# Designing a nanobody against a Rieske domain

A tryptophan on a β-strand is the landmark of this site, with acidic residues beside it and a proline-methionine-histidine loop nearby. The target is a Rieske 2Fe-2S domain-containing protein from Myxococcota, and the sequence may cover just one domain. Nothing here is measured: the structures and all effects on binding are computed.

Target sequence: MTPLASSLGGKCVARVSLAELQEKGMIRVEHPPFDVLVVWTDGEAHAIEDACNHAGASLAEGWLEDKGCVVCPMHGYVFELRTGKLLRPKGLCSDQRTYRAVIEGGEVAVYDDFSLVVK

Starting nanobody: QVQLVESGGGLVQAGGSLRLSCAASGFTISTAIVHWYRQAPGKEREWVAAITVEYGVTHYADSVKGRFTISRDNAKNTVYLQMNSLKPEDTAVYYCNVEMKGPRGRKLEYWGQGTQVTVSS

Numbering runs sequentially along each chain, without an antibody scheme. Mutated residues always belong to the nanobody, and their contact partners to the target. Each round is compared with the working design, the best so far.

## Round 1

Asparagine in place of Tyr55 (CDR2) and tryptophan in place of Arg104 (CDR3) give a large predicted loss. Tyr55 normally rests against target Pro73 and Met74, while Arg104 only grazes the Gln22–Gly25 stretch and Leu64. The variant has no reliable placement, so its contacts cannot be read.

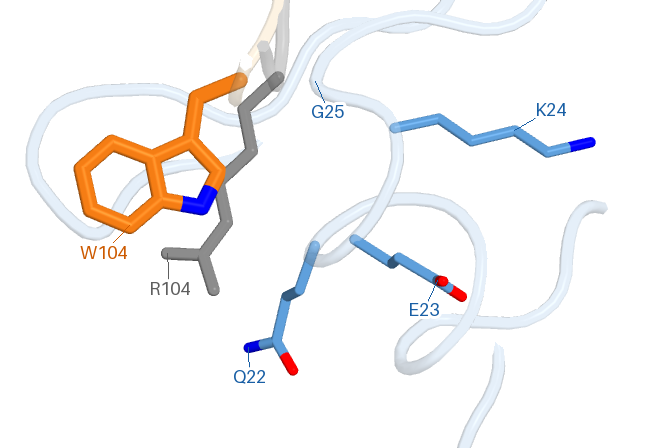
Tryptophan in place of Arg104 near target Gln22 to Gly25, with the old side chain gray, the new one orange and target residues blue. These views use one predicted model apiece and draw its polar contacts as dashes; a bond that most other predictions lack is treated as absent in the text.

## Round 2

With arginine in place of Ile33 (CDR1) and alanine in place of Thr52 (CDR2), the predicted effect is positive. Ile33 touches only target Trp63. Arginine also reaches Pro73, His75 and Gly76, and hydrogen-bonds to the Met74 backbone. Ala52 stays against Met74 but gives up threonine's backbone bond and His75 contact. The smaller residue may leave room for arginine to take over. Both mutations enter the working design.

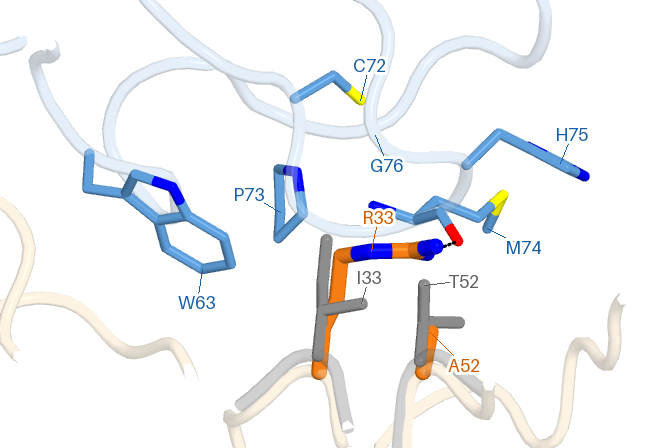
Arginine in place of Ile33 and alanine in place of Thr52, with target Trp63 and Cys72 to Gly76.

## Round 3

Leucine in place of Tyr55 and phenylalanine in place of Glu99 (CDR3) have a strongly negative predicted effect. Glu99 lies against target Trp63 and near the like-charged Glu65, so a neutral ring looks reasonable. But Tyr55's ring goes too, and no dependable complex emerges to separate the effects.

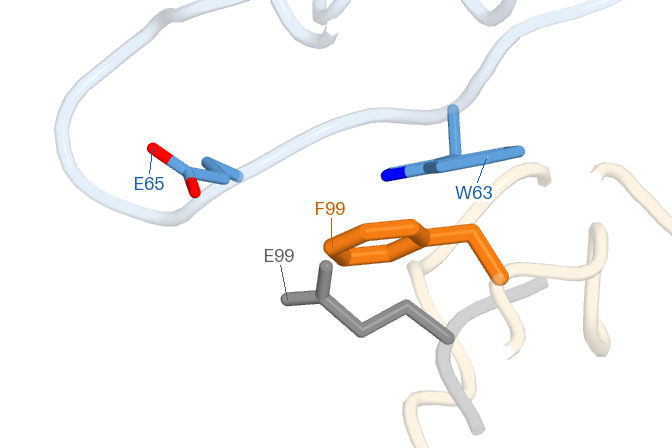
Phenylalanine in place of Glu99, with target Trp63 and Glu65.

## Round 4

Valine in place of Ala52 and phenylalanine in place of Tyr55 bring a large predicted loss. Both original residues touch target Met74, and the variant's position is uncertain. Valine's branching may crowd the loop, or tyrosine's hydroxyl may matter.

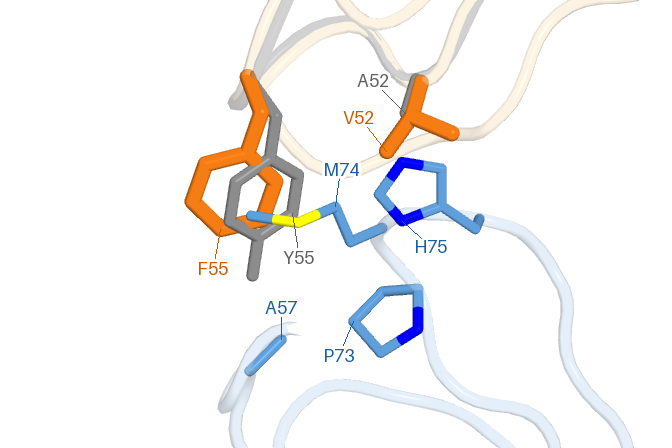
Valine in place of Ala52 and phenylalanine in place of Tyr55, overlaid on the earlier pose, with target Ala57, Pro73, Met74 and His75.

## Round 5

For isoleucine in place of Arg33 and alanine in place of Lys107 (CDR3), the predicted effect is negative. Isoleucine touches target Trp63 and Pro73 but loses Met74, His75 and Gly76. Ala107 keeps the Trp63 contact and the backbone bond to Leu64, but cannot form lysine's salt bridge with Glu65. A new hydrogen bond from binder Glu99 to Trp63 apparently fails to compensate.

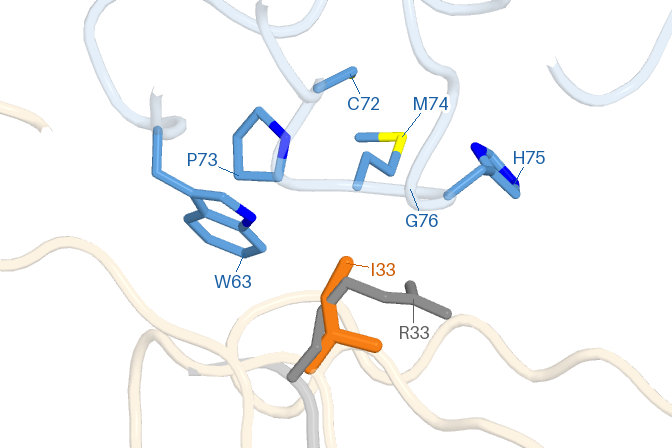
Isoleucine in place of Arg33, with target Trp63 and Cys72 to Gly76.

## Round 6

A large predicted loss follows threonine in place of Tyr55 and alanine in place of Arg106 (CDR3). Arg106 normally hydrogen-bonds to target Thr41 and forms a salt bridge with Asp66, and alanine's side chain can do neither. With the ring at 55 also gone, the model finds no convincing pose.

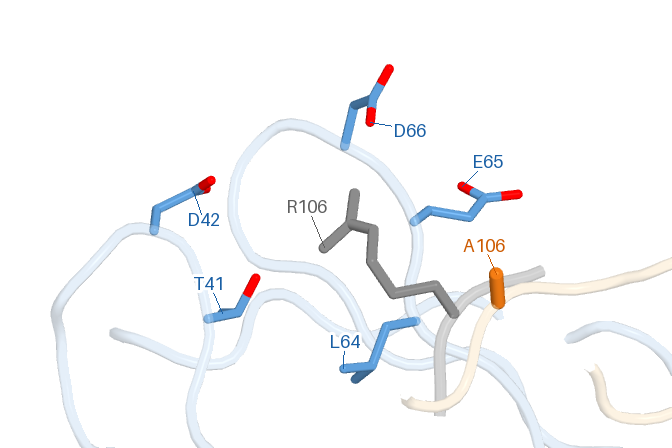
Alanine in place of Arg106, with target Thr41, Asp42 and Leu64 to Asp66.

## Round 7

Glutamate in place of Arg33 and valine in place of Lys107 are sharply negative in the prediction. The complex is too uncertain to inspect. By inference, glutamate cannot donate arginine's hydrogen bond to the target Met74 backbone, and valine offers no charge to Glu65.

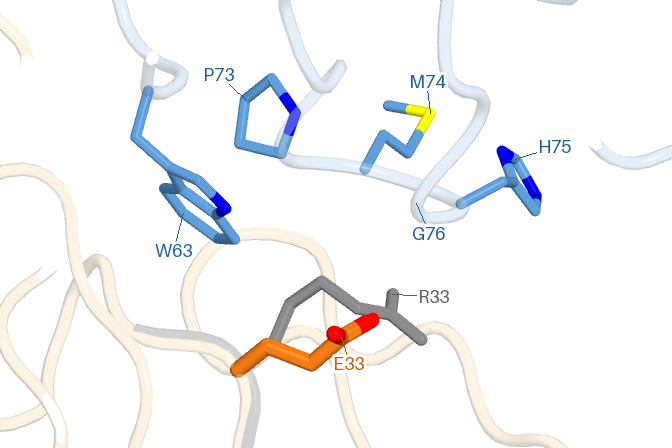
Glutamate in place of Arg33, overlaid on the earlier pose, with target Trp63 and Pro73 to Gly76.

## Round 8

Glutamine in place of Glu54 (CDR2) and alanine in place of Gly105 (CDR3) give a predicted gain. Glu54 has no steady partner, whereas glutamine brushes target Glu61, perhaps because it is no longer repelled. Ala105 keeps glycine's backbone bond to Leu64, adds one to Lys24, and nestles against Gly25, Met26 and Leu64. Either mutation could be responsible, and both are carried forward.

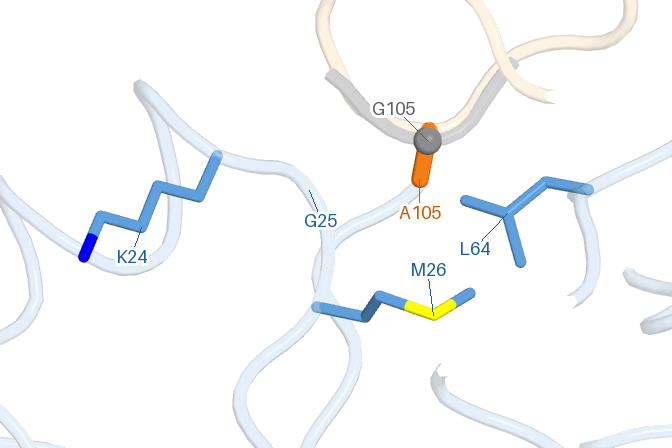
Alanine in place of Gly105, with target Lys24, Gly25, Met26 and Leu64.

## Round 9

With glutamate in place of Arg33 and aspartate in place of Glu99, the predicted loss is large. Glu33 retains target Trp63 but none of the Pro73–Gly76 loop, and binder Lys101 leaves Met26. Asp99 still touches Trp63 and avoids the close approach to Glu65, but any relief seems outweighed.

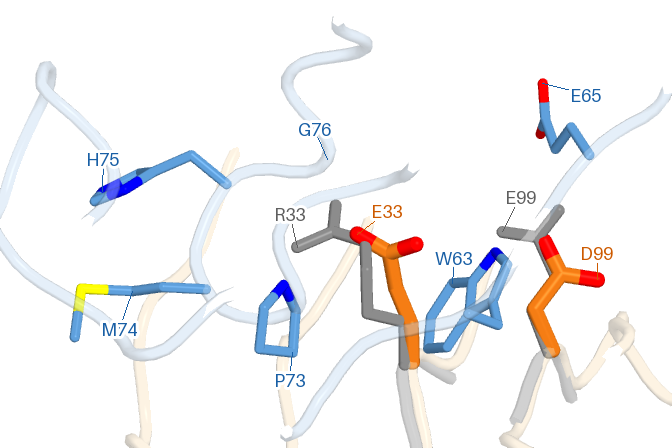
Glutamate in place of Arg33 and aspartate in place of Glu99, with target Trp63, Glu65 and Pro73 to Gly76.

## Round 10

Serine in place of Thr31 (CDR1) and serine in place of Tyr55 produce a steep predicted loss. The variant cannot be placed with confidence. Thr31 only skims target Trp63, while Tyr55 now covers Ala57, Pro73 and Met74, so the missing tyrosine is the likelier cause.

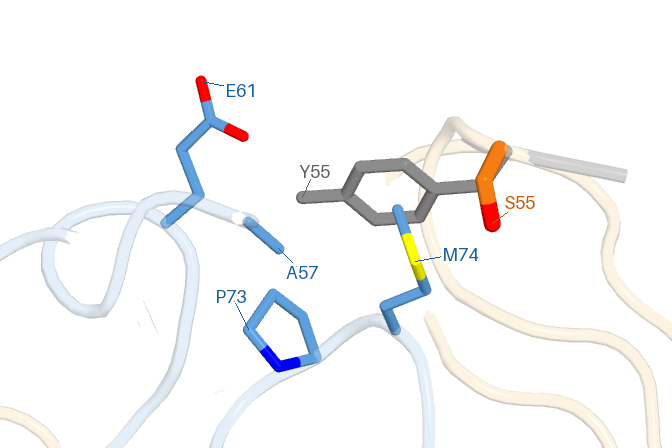
Serine in place of Tyr55, overlaid on the earlier pose, with target Ala57, Glu61, Pro73 and Met74.

## Round 11

The predicted effect of alanine in place of Arg33 and asparagine in place of Ala105 is strongly negative. No trustworthy pose results. Alanine is presumably too short to span target Trp63 and the Met74 loop, and polar asparagine may fit poorly beside Met26 and Leu64.

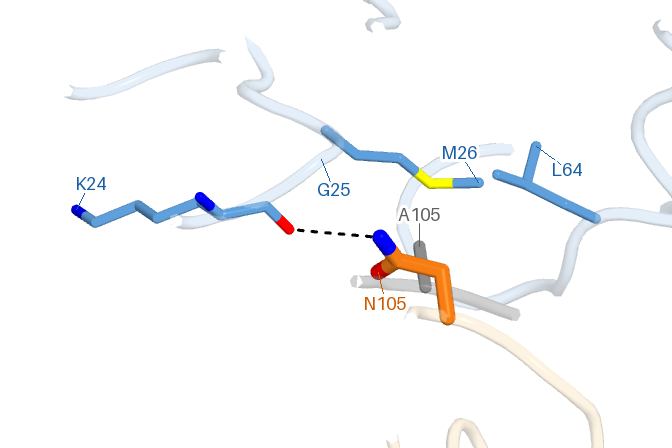
Asparagine in place of Ala105, with target Lys24, Gly25, Met26 and Leu64.

## Round 12

Isoleucine in place of Arg33 and glycine in place of Ala105, both starting residues, give a predicted loss. Isoleucine again reaches only target Trp63 and Pro73. Glycine keeps the Leu64 backbone bond but loses the Lys24 bond and alanine's snug fit. Binder Arg106 gains contact with Leu64, seemingly too little to offset this.

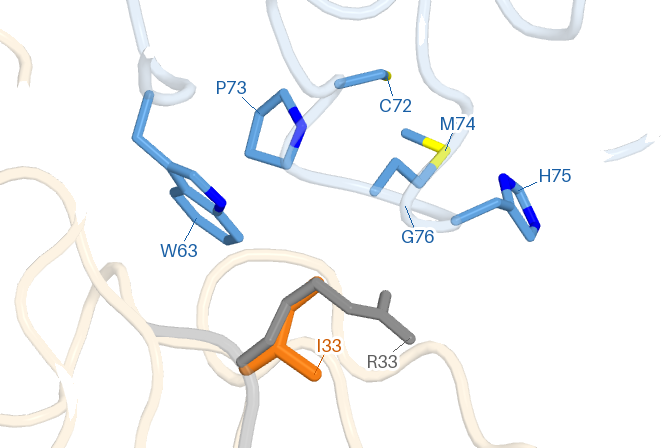
Isoleucine in place of Arg33, with target Trp63 and Cys72 to Gly76.

## Round 13

Proline in place of Arg104 and leucine in place of Lys107 lead to a large predicted loss. Proline trades arginine's glancing contacts for closer contact with target Lys24. Leucine preserves the Trp63 and Leu64 interactions but drops the Glu65 salt bridge, and binder Lys101 loses Met26. The missing charge or a stiffer CDR3 could be responsible.

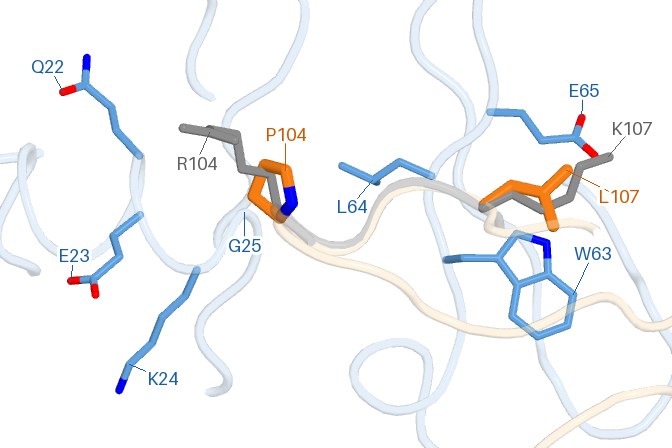
Proline in place of Arg104 and leucine in place of Lys107, with target Gln22 to Gly25 and Trp63 to Glu65.

## Round 14

Glutamine in place of His59 (CDR2) and glutamine in place of Met100 (CDR3) have a positive predicted effect. Gln59 keeps histidine's contact with target His75 and adds a hydrogen bond to its backbone, perhaps helped by a more flexible side chain. Position 100 only grazes Trp63, before and after. The new bond is a plausible explanation, though not isolated, and both mutations join the working design.

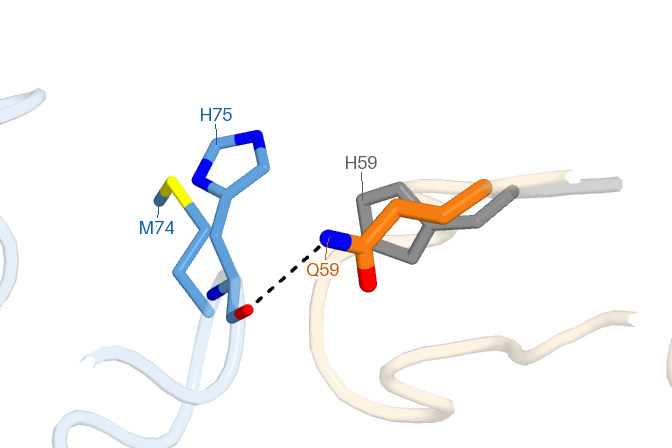
Glutamine in place of His59, with target Met74 and His75.

## Round 15

Lysine in place of Arg33 and threonine in place of Ala52 give a large predicted loss. Lysine merely brushes target Trp63 and misses the loop. Thr52 regains its bond to the Met74 backbone, but binder Gln59 loses His75 altogether. Positive charge alone seems insufficient at 33, where arginine's broad, flat tip may matter.

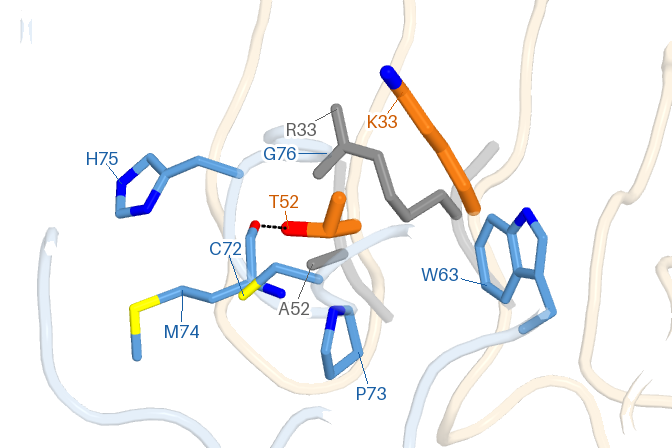
Lysine in place of Arg33 and threonine in place of Ala52, with target Trp63 and Cys72 to Gly76.

## Round 16

With valine in place of Gln54 and leucine in place of Lys101 (CDR3), the predicted effect is heavily negative. In the working design, Gln54 now hydrogen-bonds to target Glu61, while Lys101 lies along Met26, Gly62 and Trp63 and bonds to the Ala60 backbone. Neither new side chain can hydrogen-bond, which may explain why no credible pose remains.

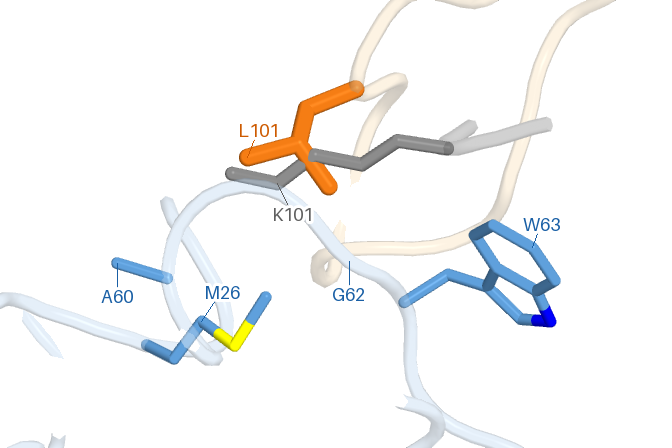
Leucine in place of Lys101, with target Met26, Ala60, Gly62 and Trp63.

## Round 17

Isoleucine in place of Arg33 and phenylalanine in place of Ala105 cause a large predicted loss. Isoleucine again forfeits target Met74 to Gly76. Phenylalanine touches Lys24 to Met26 and Leu64 but loses the Lys24 backbone bond, and binder Lys101 parts from Met26 and Ala60. The drop exceeds that in round 12, suggesting that a bulky ring suits 105 even less than glycine.

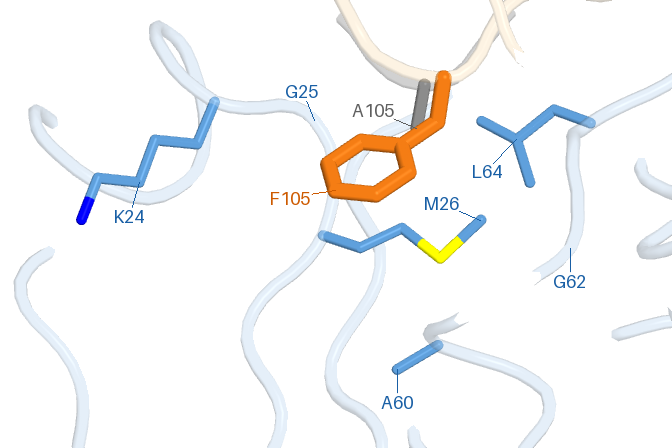
Phenylalanine in place of Ala105, with target Lys24 to Met26, Ala60, Gly62 and Leu64.

## Round 18

For glycine in place of Ala52 and tyrosine in place of Arg104, the predicted effect is strongly negative. Glycine barely reaches target Met74, while tyrosine settles against Glu23. Binder Arg33 and Tyr55 both leave Pro73, although Val53 picks it up and Arg33 gains a bond to the His75 backbone. These mixed shifts do not clearly explain so large a drop.

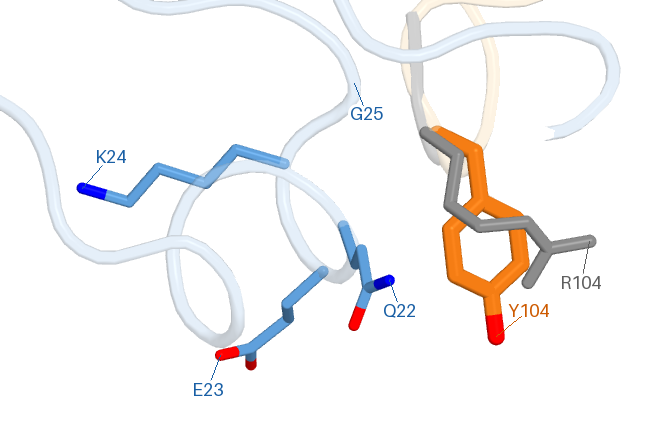
Tyrosine in place of Arg104, with target Gln22 to Gly25.

## The final design

The working design from round 14 is the best overall, with a confidently modelled interface and a large predicted gain over the start. It carries Arg33, Ala52, Gln54, Gln59, Gln100 and Ala105.

Final sequence: QVQLVESGGGLVQAGGSLRLSCAASGFTISTARVHWYRQAPGKEREWVAAIAVQYGVTQYADSVKGRFTISRDNAKNTVYLQMNSLKPEDTAVYYCNVEQKGPRARKLEYWGQGTQVTVSS

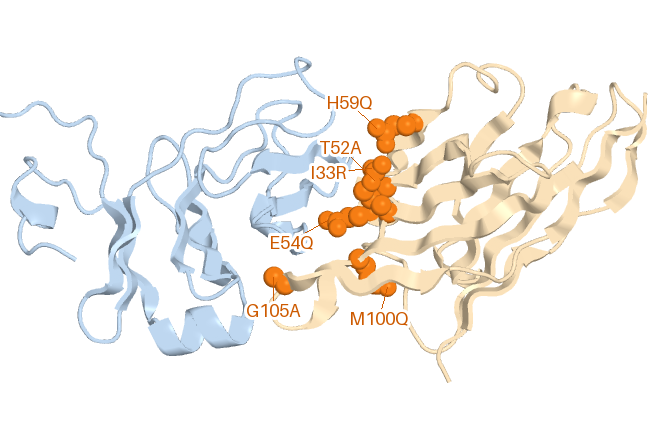
The final complex, with the target pale blue, the binder pale orange and side chains that differ from the start as orange spheres.

## What this target wants

Every round pairs its mutations, so preferences at single positions are inferences. Around target Trp63 and the Pro73–Gly76 loop, the predictions favor arginine at binder position 33 to bridge the two, a small alanine at 52, and glutamine at 59 to bond with the His75 backbone. They favor neutral, polar Gln54 and aromatic Tyr55, both finally hydrogen-bonded to target Glu61. Every variant lacking Tyr55 loses a reliable pose.

In CDR3, they favor backbone pairing with target Leu64 through positions 105 and 107, with only a methyl side chain at 105. Long, basic residues suit the surroundings: binder Lys101 reaches the Ala60 backbone, Arg106 pairs with Asp66, and Lys107 with Glu65.

The predictions argue against acidic or shorter residues at 33, bulk at 105, and removing CDR3's positive charges. That includes Arg104, whose contacts are slight but whose replacements all come with large predicted losses.